# A nanobody against a UPF0033 domain from Catenovulum

A tryptophan, the only one in the target sequence, sat on a helix at the binding site, in the company of leucines and lysines. The target was a UPF0033 domain-containing protein from Catenovulum, and the binder was a nanobody (VHH) of 121 residues. All structures and binding effects described here were computed, not measured.

Target sequence: MRFSLDSTGQMCPMPLLNLKLLLKNCKTGDTIEQSITDKTSLKDIPAWLENKGHQVEIIEKSDGTYLIKSLIL

Starting binder: EVQLVESGGGLVQPGGSLRLSCAASGSTVSNYAGAWYRQAPGKGRELVAGINTRGGANYADSVKGRFTISRDNAKNTLYLQMNSLRPEDTAVYYCAFDKLSIGSGKDIEYWGQGTLVTVSS

Numbering ran sequentially along each chain, without an antibody scheme. In the starting model, binder residues A33, Y37, L47, N58 and L100 covered a largely nonpolar stretch of the target from P13 to L21. The acidic CDR3 residues D98, D107 and E109 faced target lysines K20, K24 and K52.

## Around the three binding loops

Trial 1 modified the binder through N to H at position 58 in CDR2 and D to A at position 98 in CDR3, and predicted affinity fell sharply. N58 had rested on target M14, while D98 had touched target L17 and formed a salt bridge with K20. The variant could not be placed reliably. Losing the bridge was a plausible cause, but the two edits were not separated.

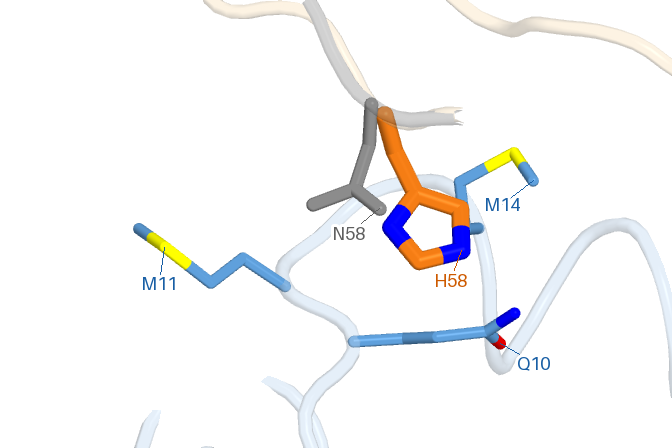
N to H at position 58, laid onto the earlier pose, with the old side chain gray, the new one orange and target Q10, M11 and M14 blue. In every panel, a dashed line is a polar contact in that particular model; the text follows the consensus of the predictions, so the two can differ.

Once G to A at position 103 was made in trial 2, the predicted interaction stayed much as in the running best. Both residues only grazed target N51 from CDR3. The backbone of binder I102 gained a hydrogen bond to N51 without evident benefit, and glycine stayed.

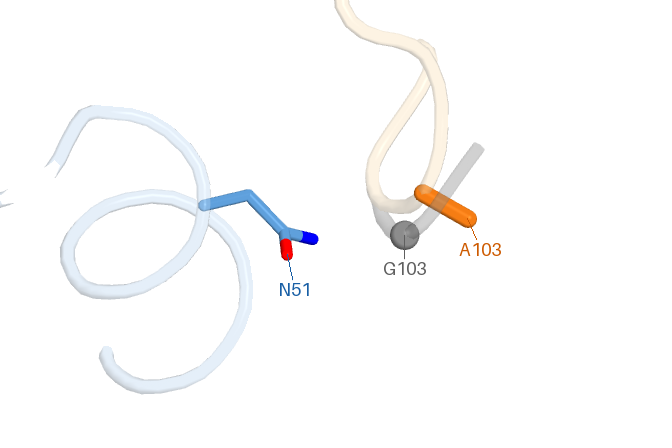
G to A at position 103, beside target N51.

In trial 3, the variant with Y to F at position 32 seemed, by prediction, to bind about as strongly as the running best. Neither ring at this CDR1 position made lasting contact with the target, so the hydroxyl probably had little to contribute. The edit was not kept.

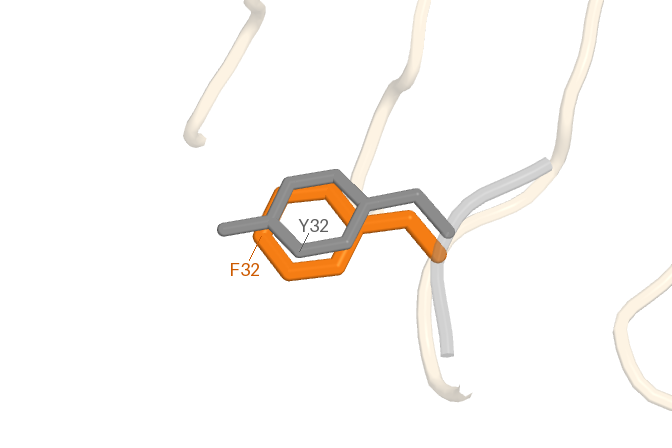
Y to F at position 32, with no target residue near enough to draw.

Trial 4 entered K to R at position 99, a variant expected to bind about as tightly as the running best. Neither basic side chain engaged the target steadily from CDR3. The salt bridge from binder E109 to target K24 disappeared at no clear cost, and lysine was retained.

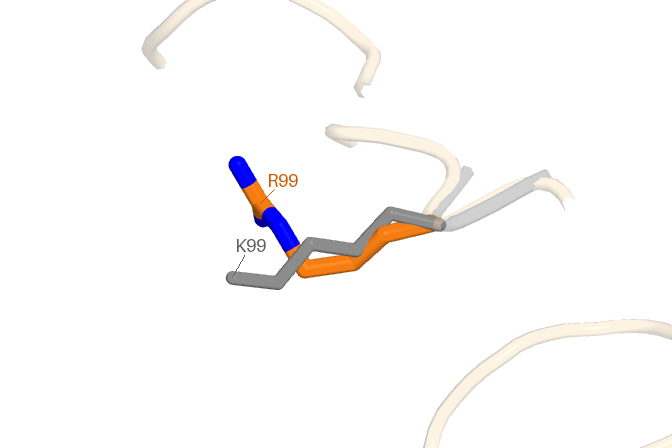
K to R at position 99, with no target residue within drawing range.

## The nonpolar patch at target P13, L16 and L17

In trial 5, the predicted effect of A to T at position 33 together with L to W at position 100 was beneficial. In CDR1, threonine lay against target P13 as alanine had. In CDR3, leucine had touched target L16 and L17; tryptophan kept L16, reached D44, A47, W48 and N51, and hydrogen-bonded to the D44 backbone.

Binder D98 and I102 also gained packing against target K20 and K43, respectively, while E109 lost its bridge to K20. Neither edit could be credited alone, and both entered the running best.

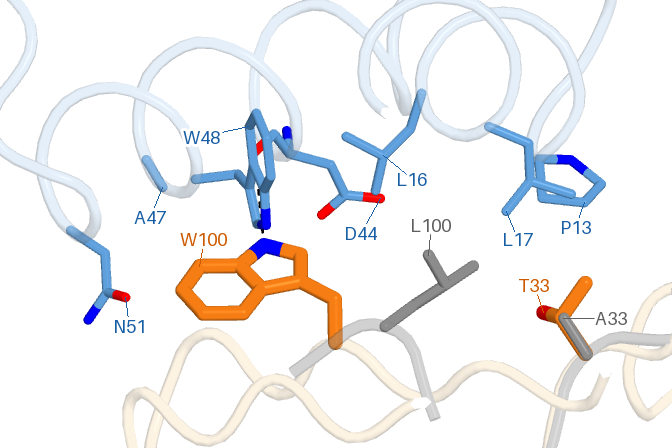
A to T at position 33 and L to W at position 100, among target P13, L16, L17, D44 and W48.

For trial 6, A to W at position 35, the computed verdict was a large loss of affinity. The CDR1 alanine had only brushed target L17, and the tryptophan variant had no dependable binding arrangement. There was probably no room for an indole, a reminder that light contact need not mean an empty pocket.

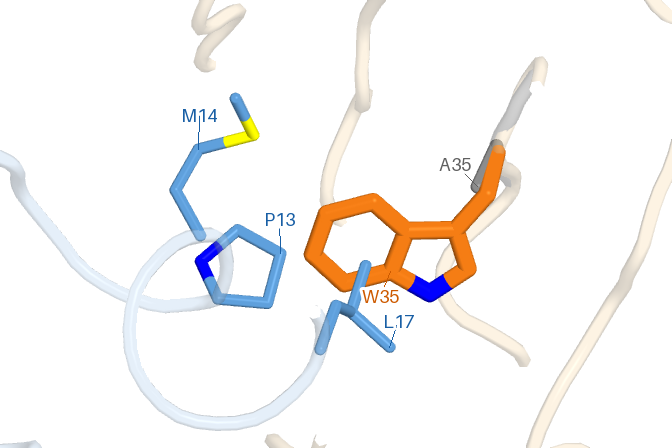
A to W at position 35, laid onto the earlier pose near target P13, M14 and L17.

## The CDR3 acids facing target K20 and K52

Trial 7 altered the binder through D to R at position 107, and modelled affinity dropped steeply. Aspartate had bridged target K20 and K52, hydrogen-bonded to W48, and packed against W48 and K52. No convincing complex emerged with arginine, whose positive charge was presumably repelled by both lysines.

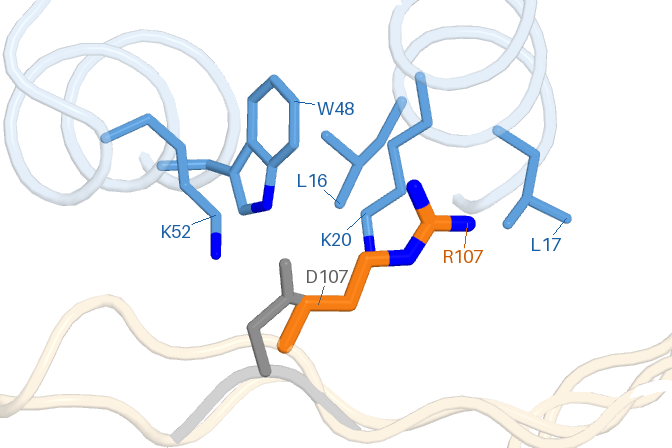
D to R at position 107, laid onto the earlier pose near target K20, W48 and K52.

Once D to Y at position 98 was made in trial 8, the predicted interaction was severely undermined. D98 had lain against target L17 and K20 and paired with the lysine's charge, whereas the variant's placement was uncertain. Tyrosine was bulky and the alanine of trial 1 was small, but both lacked the carboxylate, which suggested that charge mattered here.

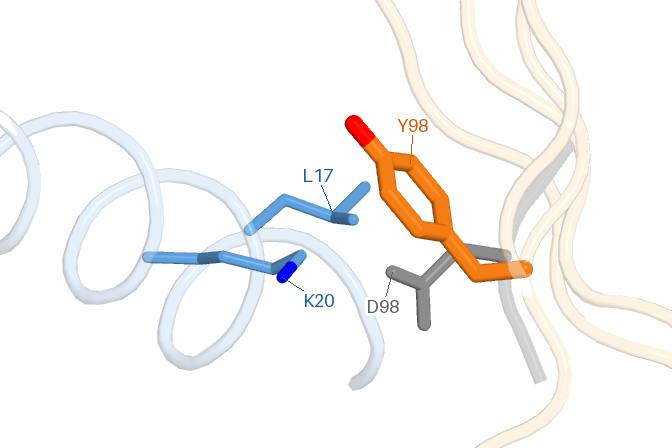
D to Y at position 98, beside target L17 and K20.

In trial 9, the variant with D to I at position 107 appeared in the calculation to bind far less strongly than the running best. Again there was no trustworthy pose to inspect. Isoleucine could neither pair with the target lysines nor accept a hydrogen bond from W48, so removing the acid seemed damaging even without reversing the charge. Both aspartates stayed.

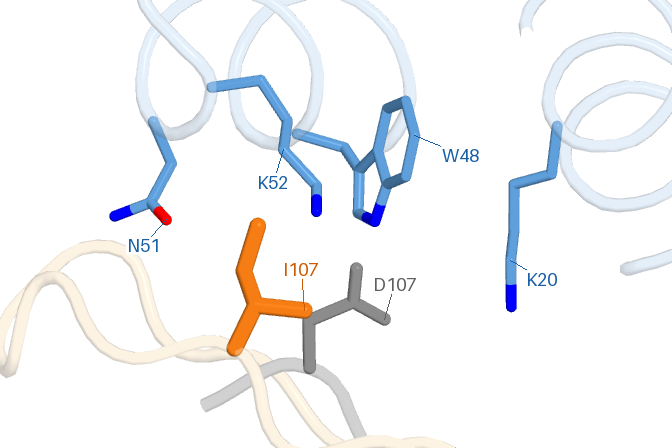
D to I at position 107, near target K20, W48, N51 and K52.

## The target's M11 loop and K24

In trial 10, the expected effect of N to D at position 58 was favorable. Aspartate preserved the packing against target M14 and added a hydrogen bond to the backbone of M11. The two side chains were nearly alike in shape, so the gain plausibly came from the carboxylate being a better acceptor for a backbone NH in this loop. D58 was carried forward.

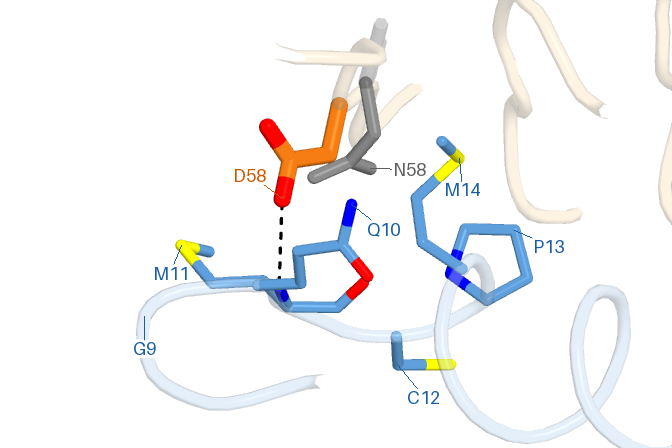
N to D at position 58, alongside target residues G9 to M14.

The reading for trial 11, E to L at position 109, was a predicted loss of affinity. Glutamate had formed a salt bridge with target K24, which leucine scarcely reached. Binder T33 gained contact with target L17, but I102 and D107 lost packing against A47 and K52, respectively. An acid apparently suited this end of CDR3 better, and E109 remained.

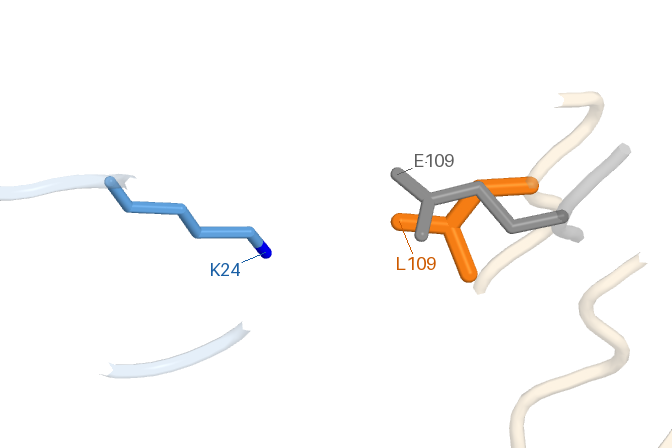
E to L at position 109, opposite target K24.

## CDR3 along the target helices

Trial 12 changed the binder through W to I at position 100, and predicted affinity rose greatly. Tryptophan had been lying across target L16, A47, W48 and N51, whereas isoleucine touched only L16. Elsewhere, binder T33 reached target L17, and the backbones of binder Y59 and S101 gained hydrogen bonds to target Q10 and N51, respectively. Binder D98 and I102 gave up some packing.

The compact, β-branched residue may have let the surrounding backbone settle better against the target. A side chain's own reach was evidently a poor guide to its value. I100 joined the running best.

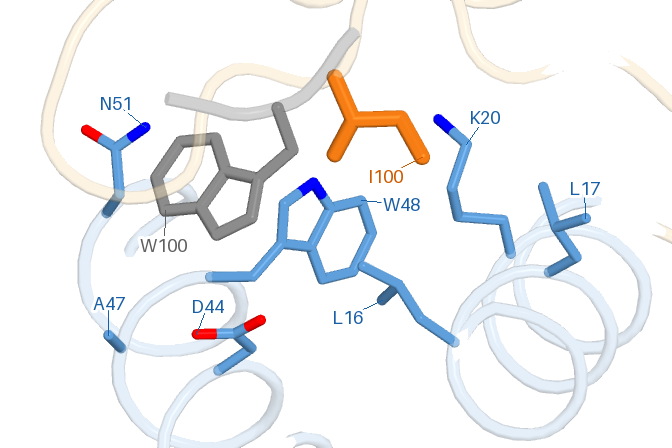
W to I at position 100, among target L16, L17, A47, W48 and N51.

Once G to S at position 105 and D to F at position 107 were made in trial 13, the modelled interaction was much weakened. The glycine backbone had hydrogen-bonded to target N51 and K52, but serine held no stable contact. Phenylalanine lay against target W48, N51 and K52 without aspartate's salt bridges or hydrogen bond, and the new backbone bonds of binder Y59 and S101 vanished. Earlier results at position 107 cast suspicion on the missing acid, though serine may have shared the blame.

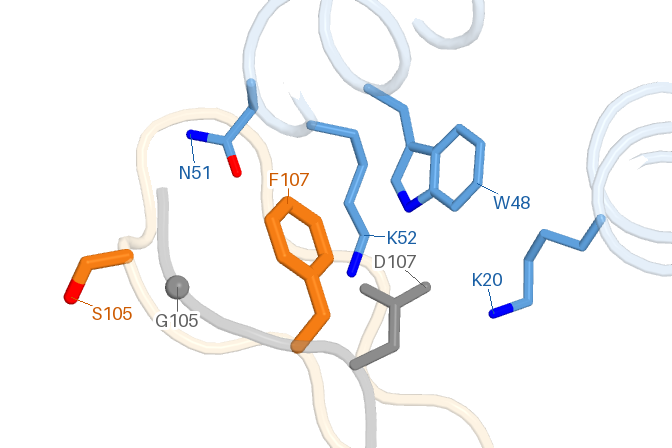
G to S at position 105 and D to F at position 107, near target K20, W48, N51 and K52.

## Backbone contacts at target M11, N51 and K52

In trial 14, the variant with D to N at position 58 seemed, as computed, to bind less strongly than the running best. Asparagine rested on target M11 and M14 but lost the hydrogen bond to the M11 backbone, and binder Y59 lost its bond to target Q10. This reversal supported trial 10 in a different background, and D58 stayed.

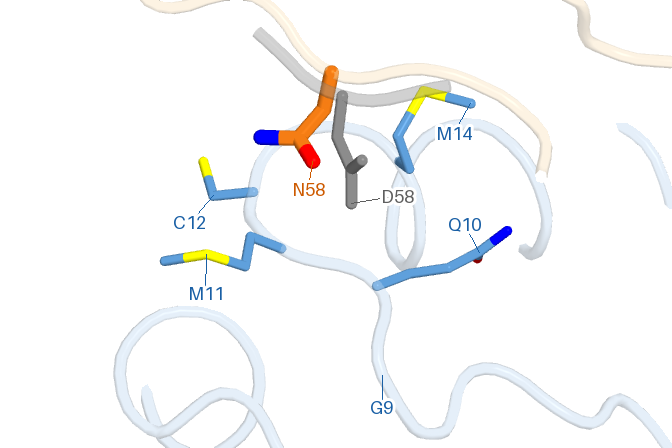
D to N at position 58, beside target Q10, M11 and M14.

Trial 15 entered G to I at position 105, a variant predicted to bind less tightly than the running best. Its backbone kept the hydrogen bond to target K52 but lost the one to N51, as did binder S101. New contacts, including a backbone bond from binder S104 to target K52, did not compensate. Glycine probably allowed a loop shape that both isoleucine and serine disfavored.

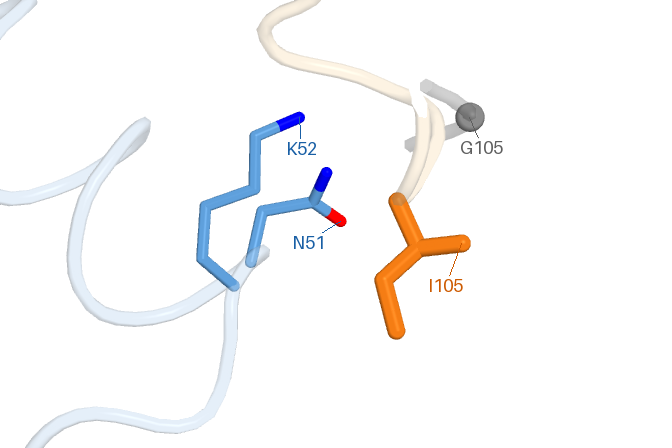
G to I at position 105, next to target N51 and K52.

## Side chains around target L16 and W48

In trial 16, the computed effect of T to L at position 33 with I to M at position 100 was strongly detrimental. Leucine touched target P13 and L17 as threonine had, and methionine extended beyond L16 to K20 and W48. However, the backbone bonds from binder Y59 to target Q10 and from binder G105 to target K52 were lost. The longer side chains may have shifted the loops, though neither edit was tested alone. Neither was kept.

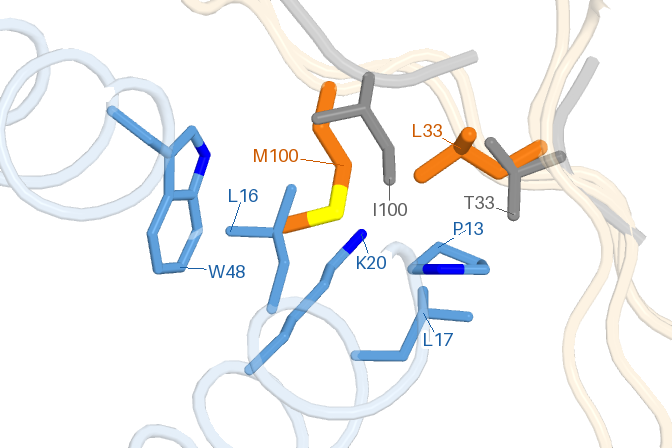
T to L at position 33 and I to M at position 100, among target P13, L16, L17, K20 and W48.

For trial 17, S to R at position 101, the prediction was no real difference in affinity. This CDR3 residue bonded to target N51 through its backbone, which probably explained why either side chain served. Binder I102 picked up contact with target A47, but serine was retained.

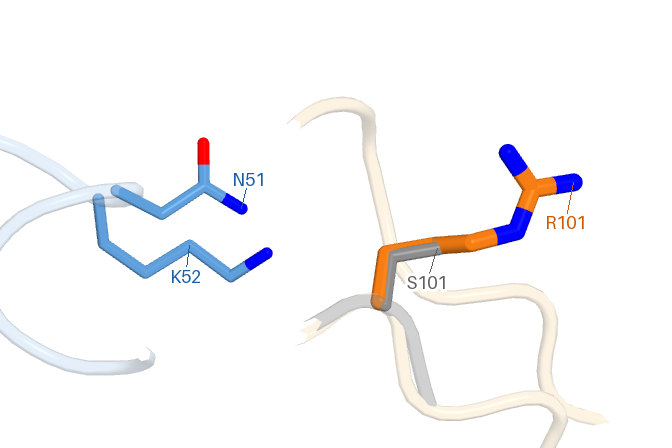
S to R at position 101, near target N51 and K52.

Trial 18 modified the binder through D to E at position 107, and expected affinity fell. Glutamate kept the salt bridges to target K20 and K52 and the hydrogen bond to W48. Yet binder G105 lost its backbone bonds to target N51 and K52, and I102 traded W48 for A47, although G103 gained a bond to N51. The extra methylene probably preserved the charge pairing at the price of displacing the loop.

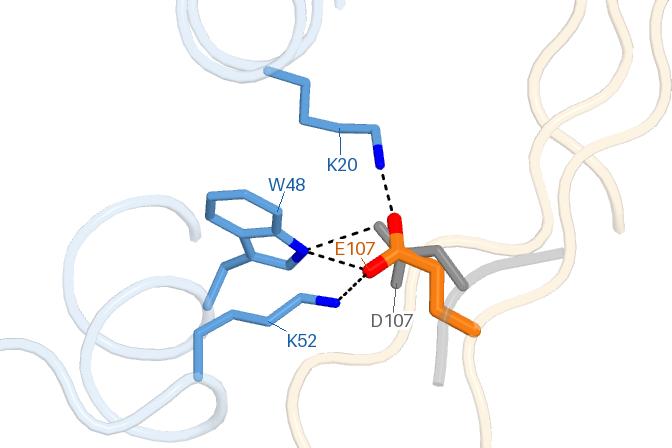
D to E at position 107, facing target K20, W48 and K52.

## The whole interface

The best design overall came from trial 12. It carried A to T at position 33, N to D at position 58 and L to I at position 100. Its interface was modelled with confidence, and it was predicted to bind far better than the starting binder.

Final binder: EVQLVESGGGLVQPGGSLRLSCAASGSTVSNYTGAWYRQAPGKGRELVAGINTRGGADYADSVKGRFTISRDNAKNTLYLQMNSLRPEDTAVYYCAFDKISIGSGKDIEYWGQGTLVTVSS

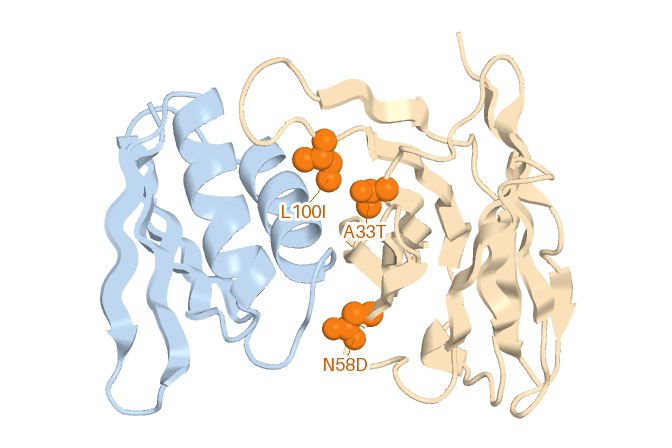
The final complex, with the target pale blue, the binder pale orange and the side chains that differ from the start as orange spheres.

The predictions favored a binder that met the target's lysines with acids: D98 for K20, E109 for K20 and K24, and specifically aspartate at position 107 for K20, K52 and nearby W48. They also favored aspartate at position 58 for the target's M11 backbone. On the nonpolar patch, compact I100 suited target L16, accompanied by T33 on P13 and L17, though threonine's own contribution was never isolated. Binder Y37, L47 and I102 supplied further packing but were never varied.

Small residues were preferred at binder positions 35 and 105, while the edits at positions 32, 99, 101 and 103 made little difference. The predictions argued against removing or reversing the interface's negative charges, crowding position 35, and gaining side-chain contact at the expense of the backbone hydrogen bonds to target Q10, N51 and K52.